# Fitting an antibody Fv to a Hungatella signaling protein

The site on this target, a Hungatella signaling protein or one domain of it, posed a mixed chemical problem. Aromatic and aliphatic side chains lay among acids, lysine and exposed backbone, so a binder had to cover greasy surface without leaving polar groups buried and unpaired.

Target sequence: MIKITNQANLKFQMMSDNLQVGILKCRIDEYLSIEEMNDGFVQLSGYTAEDMEHCFKNRLSACIYEEDLSVFQSLQAGIAQGKIYATAEYRITGKDTEIRWYRLLALTQFDDTGKPSSAIGIIFNIDDGCDYIQGYLIGKPVPPDQFKR

Starting Fv: VH: EVQLQESGPSLVKPSQTLSLTCSVTGDTSRIRGWSWIRKFPGNKLEYMGYIHIVGTTKYHPSLKSRISITRDTSKNQYYLQLNSVTTEDTATYYCASGYLEVWGAGTTVTVSS VL: DIVLTQSPATLSVTPGDSVSLSCRASQSVSNYLHWYQQKSHESPRLLIKYATTLVSGIPSRFSGSGSGTDFTLSINSVETEDFGMYFCQQFKSTPFTFGGGTKLEIK

A model of the two together, with the target as the first chain:
Amino acid sequence: MIKITNQANLKFQMMSDNLQVGILKCRIDEYLSIEEMNDGFVQLSGYTAEDMEHCFKNRLSACIYEEDLSVFQSLQAGIAQGKIYATAEYRITGKDTEIRWYRLLALTQFDDTGKPSSAIGIIFNIDDGCDYIQGYLIGKPVPPDQFKR
Amino acid sequence: EVQLQESGPSLVKPSQTLSLTCSVTGDTSRIRGWSWIRKFPGNKLEYMGYIHIVGTTKYHPSLKSRISITRDTSKNQYYLQLNSVTTEDTATYYCASGYLEVWGAGTTVTVSS
Amino acid sequence: DIVLTQSPATLSVTPGDSVSLSCRASQSVSNYLHWYQQKSHESPRLLIKYATTLVSGIPSRFSGSGSGTDFTLSINSVETEDFGMYFCQQFKSTPFTFGGGTKLEIK
Repeated sequence: MIKITNQANLKFQMMSDNLQVGILKCRIDEYLSIEEMNDGFVQLSGYTAEDMEHCFKNRLSACIYEEDLSVFQSLQAGIAQGKIYATAEYRITGKDTEIRWYRLLALTQFDDTGKPSSAIGIIFNIDDGCDYIQGYLIGKPVPPDQFKR
Repeated sequence: EVQLQESGPSLVKPSQTLSLTCSVTGDTSRIRGWSWIRKFPGNKLEYMGYIHIVGTTKYHPSLKSRISITRDTSKNQYYLQLNSVTTEDTATYYCASGYLEVWGAGTTVTVSS
Repeated sequence: DIVLTQSPATLSVTPGDSVSLSCRASQSVSNYLHWYQQKSHESPRLLIKYATTLVSGIPSRFSGSGSGTDFTLSINSVETEDFGMYFCQQFKSTPFTFGGGTKLEIK
């Protein structure tokens, strides 16, 4: 069962209402199996936690348009090998048959031995060239109110 | 490989319901939905609708009041119903993968009295 | 609905000729366009996906070009097996739509 986290403890939910951002916690397995997700992911993808469990076995890779799977697999391999973060762009086919482009920003988490153990995924739609969100999250100064908590 | 085969009646009377079955064999693990398409006499192709593996459907607006697409996932079968047919529904009917990359062989349906 | 206009409606050629078939969309479909061949009594056969990508198993004499609203299917040195109908199809937005087709026939 995927857990949908109460937003009161995450600054990102306030920003998700404005920026439409999905936030995931995943295992580092070949599928990036989802352990937790916010409401933003449901709004972006159209897939509920029930859909993910029953139709996709909670596997993020199962949502990906077949032609783009190799891009996702390259990202997964990088975080499994210990990259601190990685990005990929890929398509998801939603319930409404529309093809939408997404960017995944994966932040590797390490266990006490220094081995990659999980990943925090940040997903947003890029159909309209939404590089602005990525710049705020990774490469530019971020206003404190957008990402504090 | 994925293979699709349409089946159903070749002749339907006006005002009746056309019912067709798409039977799917092979590896469907990467396919996320299924579509129905028809080809009219004169070679005009029309996309009719789609069913997603989560169960959600989307129909061509011109058919929305008459069409139903359903499924039985345990049988790998997908069903088309088209109510209240007229002679204008005479066509060859195809099922296909969701973005129409793999097609069935087609079945010709004539609507006449 | 996005209208796809194919031209010419009929193209009469001799085997060995090179031809180009046009598909024009009423609004941008980006690269979400497929090309199909359909011979009499057969289902459509996918030739080109995403406007330019040759499908595995399709002869290299077929190629696709274009994006946005203007698309071309080219056949270099037509062979006798190539005669039949050719359709473009957009999958940018629903309802998905098809062009009216181009009939490639022997002169």

All structures and binding effects here are computational calls on a predicted interface, and none was measured. HC and LC mark the binder's heavy and light chains, each numbered sequentially rather than by an antibody scheme. Every round was judged against the parent sequence, the best design up to that point.

## CDR-H2 and the surface around target Y47 and F56

Round 1 tried HC Y50N+V54K, and the modelled interface was plausibly far less stable. In the parent sequence, HC Y50 rested on target T97, while HC V54 sat among target Y47, D51, C55 and K95. The variant could not be placed reliably. Asparagine gives up the ring, and lysine brings a long, charged chain near target K95, so either could have been responsible.

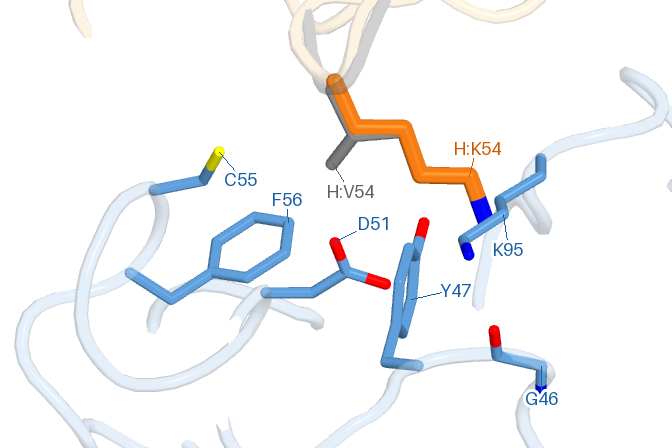
HC V54K overlaid on the earlier pose near target Y47, D51, C55 and K95, with the old side chain gray, the new one orange and target residues blue. These views use one predicted model apiece and draw its polar contacts as dashes; only those that persist from model to model count as bonds in the text.

For round 2, HC H52Q, the computed verdict was strongly destabilizing for binding. The histidine had hydrogen-bonded to target Y47 and lain against Y47 and K95, whereas glutamine yielded no dependable pose. Glutamine can hydrogen-bond too, but its flexible, polar chain may have covered this patch poorly.

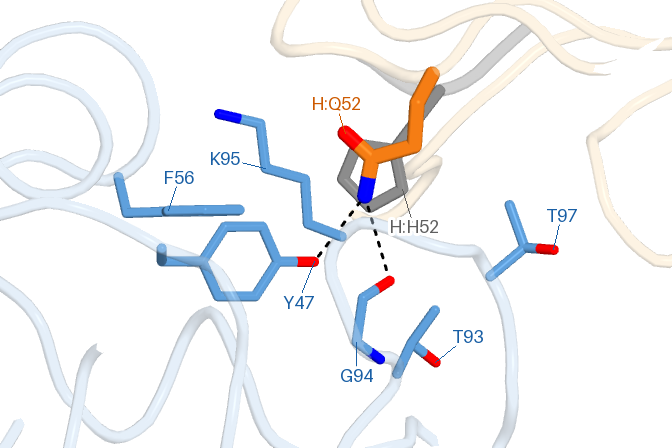
HC H52Q with target Y47, K95 and T97.

With HC I53R + LC S93G in round 3, predicted binding went down sharply. HC I53 had leaned on target F56, and LC S93, in CDR-L3, had only grazed target E98. No convincing complex emerged. Putting a charge at a hydrophobic contact was the likelier problem, though this round could not separate the substitutions.

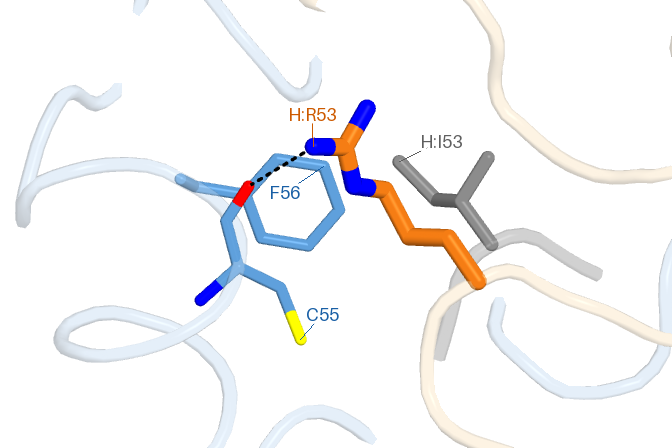
HC I53R beside target C55 and F56.

## Around the target strand carrying T97 and I99

The computed effect of LC Y32G in round 4 was a large reduction in binding. This CDR-L1 tyrosine had covered target I99 and hydrogen-bonded to W101. Glycine can do neither and also loosens the backbone, which may explain why the pose became uncertain.

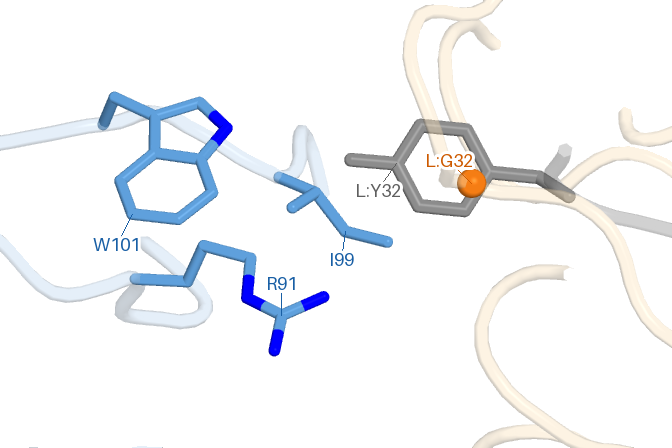
LC Y32G with target R91, I99 and W101.

Round 5's variant, HC H52I + LC T94Q, showed essentially unchanged predicted binding. Isoleucine gave up the histidine's contacts with target Y47 but lay against K95 and T97. LC Q94, in CDR-L3, lost the threonine's faint contact with target D96, T97 and E98.

Neighbors shifted too. HC R32 left target F56 and bonded to the I64 backbone, HC V54 reached F56, and HC T56 met T97. HC Y99 lost its packing on target T93 and its bond to the T97 backbone. Set beside round 2, this suggested that nonpolar packing at HC 52 could stand in for the hydrogen bond, at least alongside LC T94Q. The parent sequence was retained.

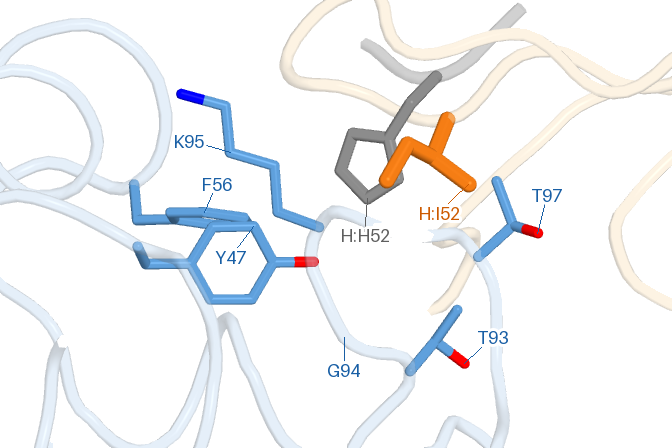
HC H52I with target Y47, K95 and T97.

In round 6, the sequence containing LC F96S was predicted to bind much more loosely. The CDR-L3 phenylalanine had hardly reached target T97, yet serine left no trustworthy pose. So light a contact did not explain the loss. This position usually lies where the two antibody chains meet, so the ring may have supported the binding surface from beneath.

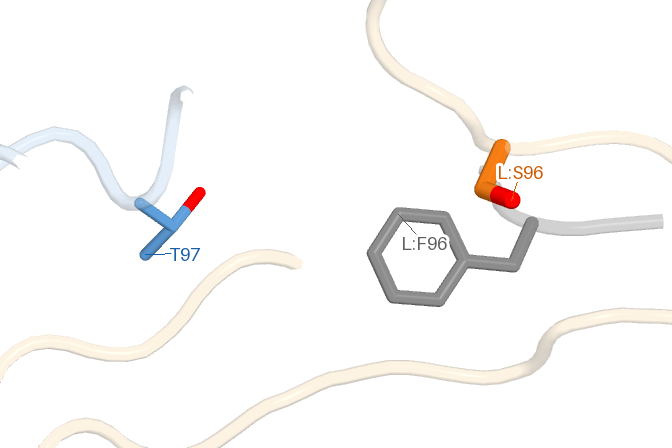
LC F96S near target T97.

## CDR-H3 and CDR-H2

After HC G98N in round 7, the modelled interface was plausibly more stable, and the variant became the parent sequence. Neither residue at this CDR-H3 position touched the target consistently, and elsewhere HC T56 lost its contact with target K95, so the contacts did not account for the gain. Replacing glycine may have steadied the loop next to HC Y99, which lay across target Y65, T93 and I99.

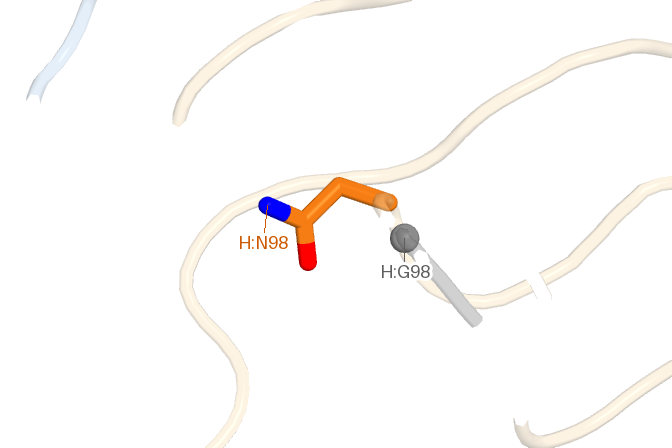
HC G98N, with no target residue close enough to be drawn.

Round 8 brought HC I53L + LC S93P, and the computed verdict was destabilizing. Leucine kept target F56 and added C55, proline still skimmed E98, and LC T94 gained a backbone hydrogen bond to E98. The added contacts did not explain the decline. Leucine's different branching or proline's backbone restriction could have strained a loop.

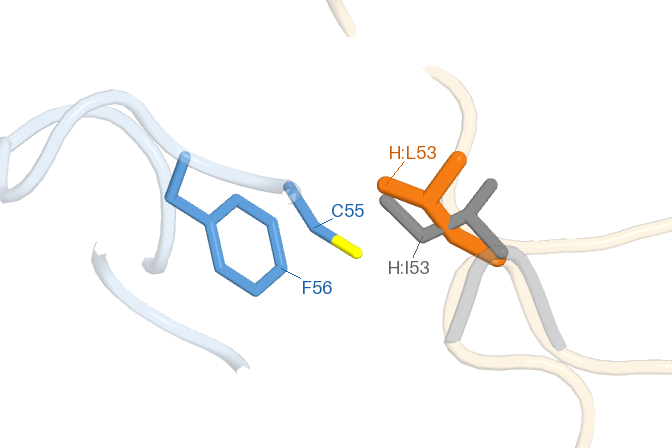
HC I53L beside target C55 and F56.

## The acidic edge at target E66 and E67

Predicted binding went down with HC R30Y in round 9. The CDR-H1 arginine had hydrogen-bonded to the backbone of target I64 and lain along E66. Tyrosine kept only the E66 packing, although the LC T94 bond to target E98 appeared again. A long, positive hydrogen-bond donor probably suited a backbone carbonyl beside a glutamate better than a neutral ring did.

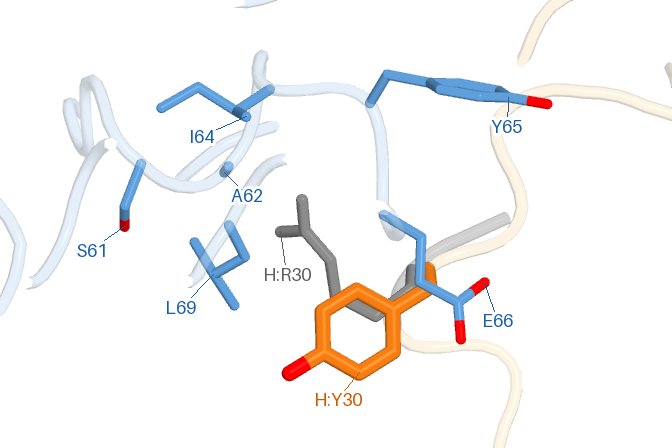
HC R30Y with target I64, E66 and L69.

In round 10, the computed effect of HC R30V + LC K49T was a large reduction. Valine still touched target E66 but lost the I64 backbone bond. Threonine, at an LC framework position, lost the lysine's salt bridge to target E67 and made no lasting contact. Both substitutions removed positive charge facing the acids, and their costs may have added up.

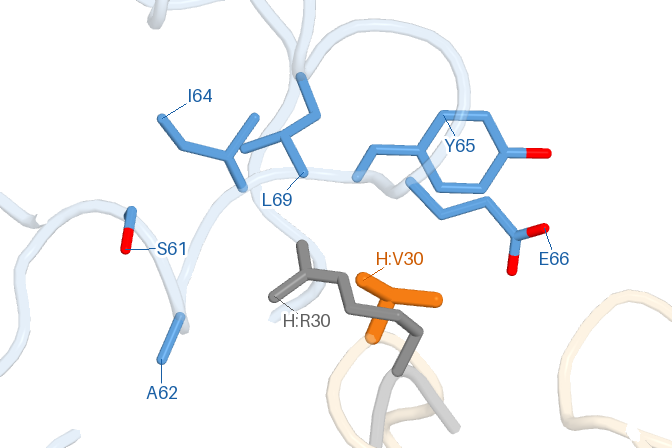
HC R30V with target I64, E66 and L69.

## Light chain contacts with target I99, E98 and E67

The LC Y32I variant of round 11 showed much poorer predicted binding. Tyrosine lay on target I99 in the parent sequence, and with isoleucine the complex could not be modelled with confidence. Taken with round 4, this suggested that the position needed a ring's reach and flat face, and that hydrophobicity alone was insufficient.

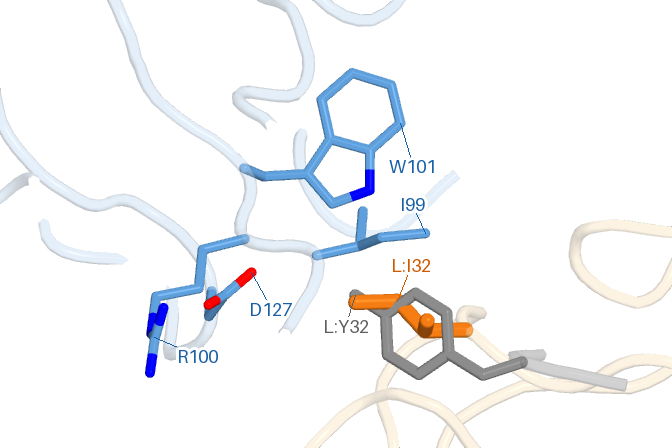
LC Y32I with target I99, R100 and W101.

In round 12, the sequence containing LC S93G was predicted to bind about as tightly as the parent sequence, which stayed in place. Serine and glycine both merely brushed target E98, so the hydroxyl apparently contributed little. That pointed to HC I53R as the main problem in round 3, although the parent sequence had since changed.

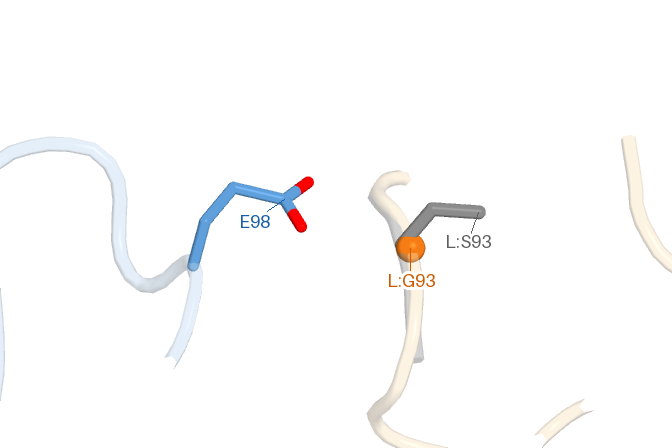
LC S93G near target E98, with the old binder overlaid on the new pose.

With LC K49S in round 13, the modelled interface was plausibly less stable. Lysine's salt bridge to target E67 disappeared, and the short, neutral serine made no persistent contact in its place. This single substitution supported the idea that the charge pair had mattered in round 10.

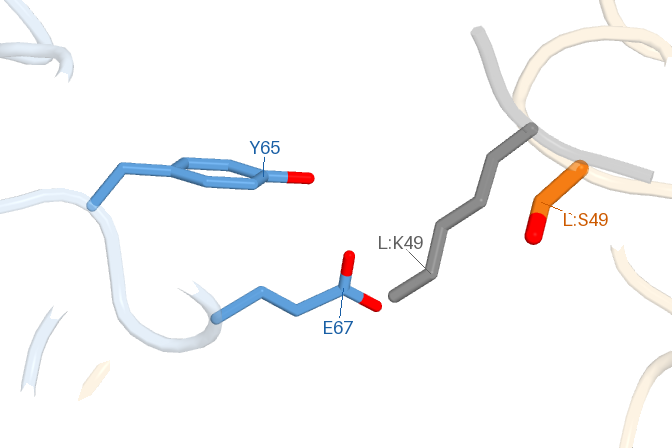
LC K49S with target Y65 and E67.

## CDR-H1 and the surface around target T93 and T97

For round 14, HC R30Y + LC F96Y, the computed verdict was destabilizing. HC Y30 lost the bond to the target I64 backbone and scarcely met E66. LC Y96 kept a ring and turned a marginal contact into hydrogen bonds with the side chain and backbone of target T97, while HC Y99 gained a bond to T93. Since HC R30Y had already fared worse alone, the new bonds apparently failed to make up for it. LC F96Y was not tested separately.

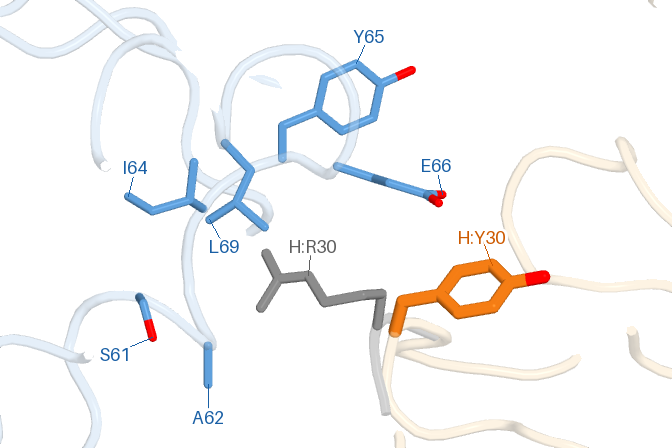
HC R30Y with target I64, E66 and L69.

With HC G33F in round 15, predicted binding went up sharply, giving a new parent sequence that kept HC G98N. Glycine had made no regular contact from this CDR-H1 position, whereas phenylalanine settled against target T97. The ring probably filled empty space and covered the threonine's nonpolar surface, outweighing the loss of a hydrogen bond from HC Y50 to the target K95 backbone.

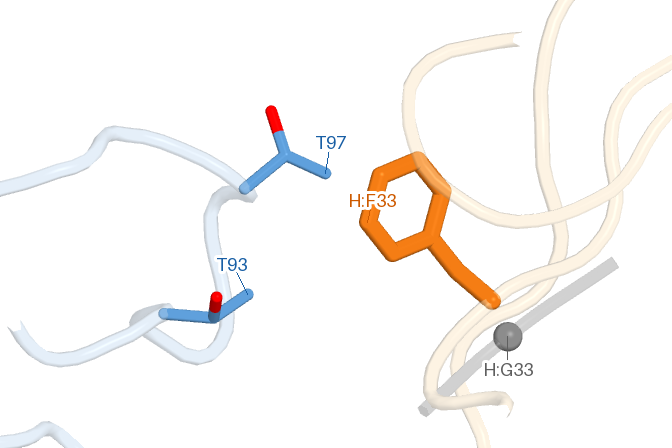
HC G33F with target T93 and T97.

The computed effect of HC R32I + LC L33F in round 16 was an improvement, and both were carried forward. Arginine had lain on target F56 and bonded to the A62 backbone. Isoleucine gave up that bond but nestled among F56, C63 and T93, a largely nonpolar setting suited to a compact hydrophobe. LC 33, in CDR-L1, had no stable target contact before or after.

Nearby, HC R30 gained a salt bridge to target E66, HC F33 reached T93, and HC H52 bonded to the G94 backbone. HC Y99 lost packing on target T97, and LC Y50 lost its hydrogen bond to Y65. The isoleucine offered the more direct explanation, but neither substitution was isolated.

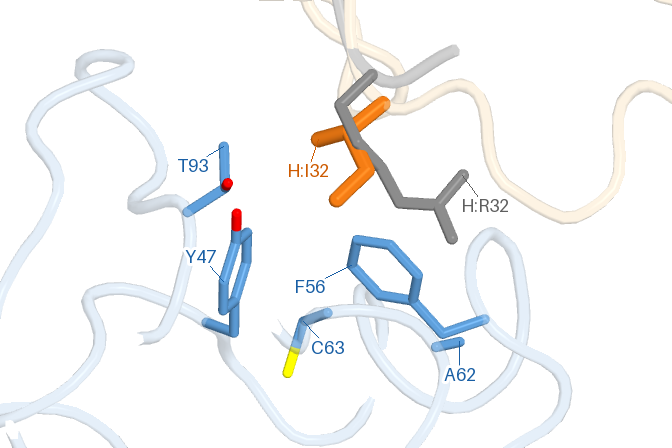
HC R32I with target F56, A62, C63 and T93.

## What the predictions favored at this site

The best design carried HC R32I+G33F+G98N and LC L33F. It had a confidently modelled interface and was predicted to bind far better than the starting Fv.

Final Fv: VH: EVQLQESGPSLVKPSQTLSLTCSVTGDTSRIIFWSWIRKFPGNKLEYMGYIHIVGTTKYHPSLKSRISITRDTSKNQYYLQLNSVTTEDTATYYCASNYLEVWGAGTTVTVSS VL: DIVLTQSPATLSVTPGDSVSLSCRASQSVSNYFHWYQQKSHESPRLLIKYATTLVSGIPSRFSGSGSGTDFTLSINSVETEDFGMYFCQQFKSTPFTFGGGTKLEIK

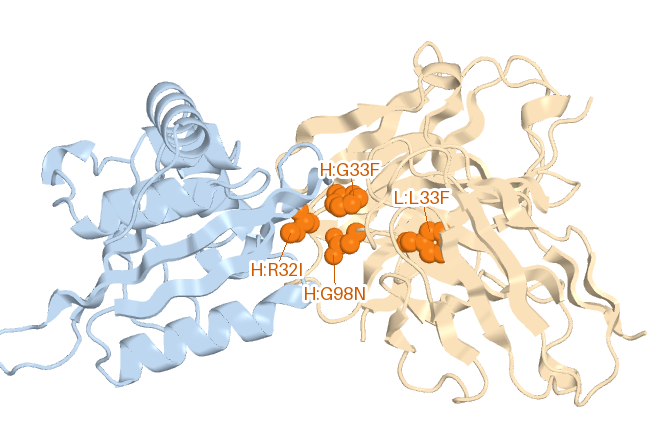
The whole final complex, with the target pale blue, the binder pale orange and side chains that differ from the start as orange spheres.

The predictions favored rings over the target's T93 to I99 stretch, notably HC F33 on T93 and T97, and LC Y32 on I99 and Y65. HC Y50, HC Y99, LC Y50 and LC F91 completed the aromatic surface, though none was varied alone. Around target F56, C55 and C63, the preferred design used compact hydrophobes at HC 32, 53 and 54. HC 52 appeared to need a side chain that packed on target K95, with histidine also bonding to Y47.

At the acidic edge, the predictions favored HC R30, which reached target E66 and the S61 and I64 backbone. They also favored LC K49, although its E67 salt bridge was not evident in the final model. Behind the contact surface, asparagine was preferred to glycine at HC 98, and a ring to serine at LC 96.

The changes to avoid, by these predictions, were removing the ring at LC 32 or 96, putting glutamine at HC 52, stripping positive charge from the acidic edge and, less certainly, adding it at HC 53 or 54.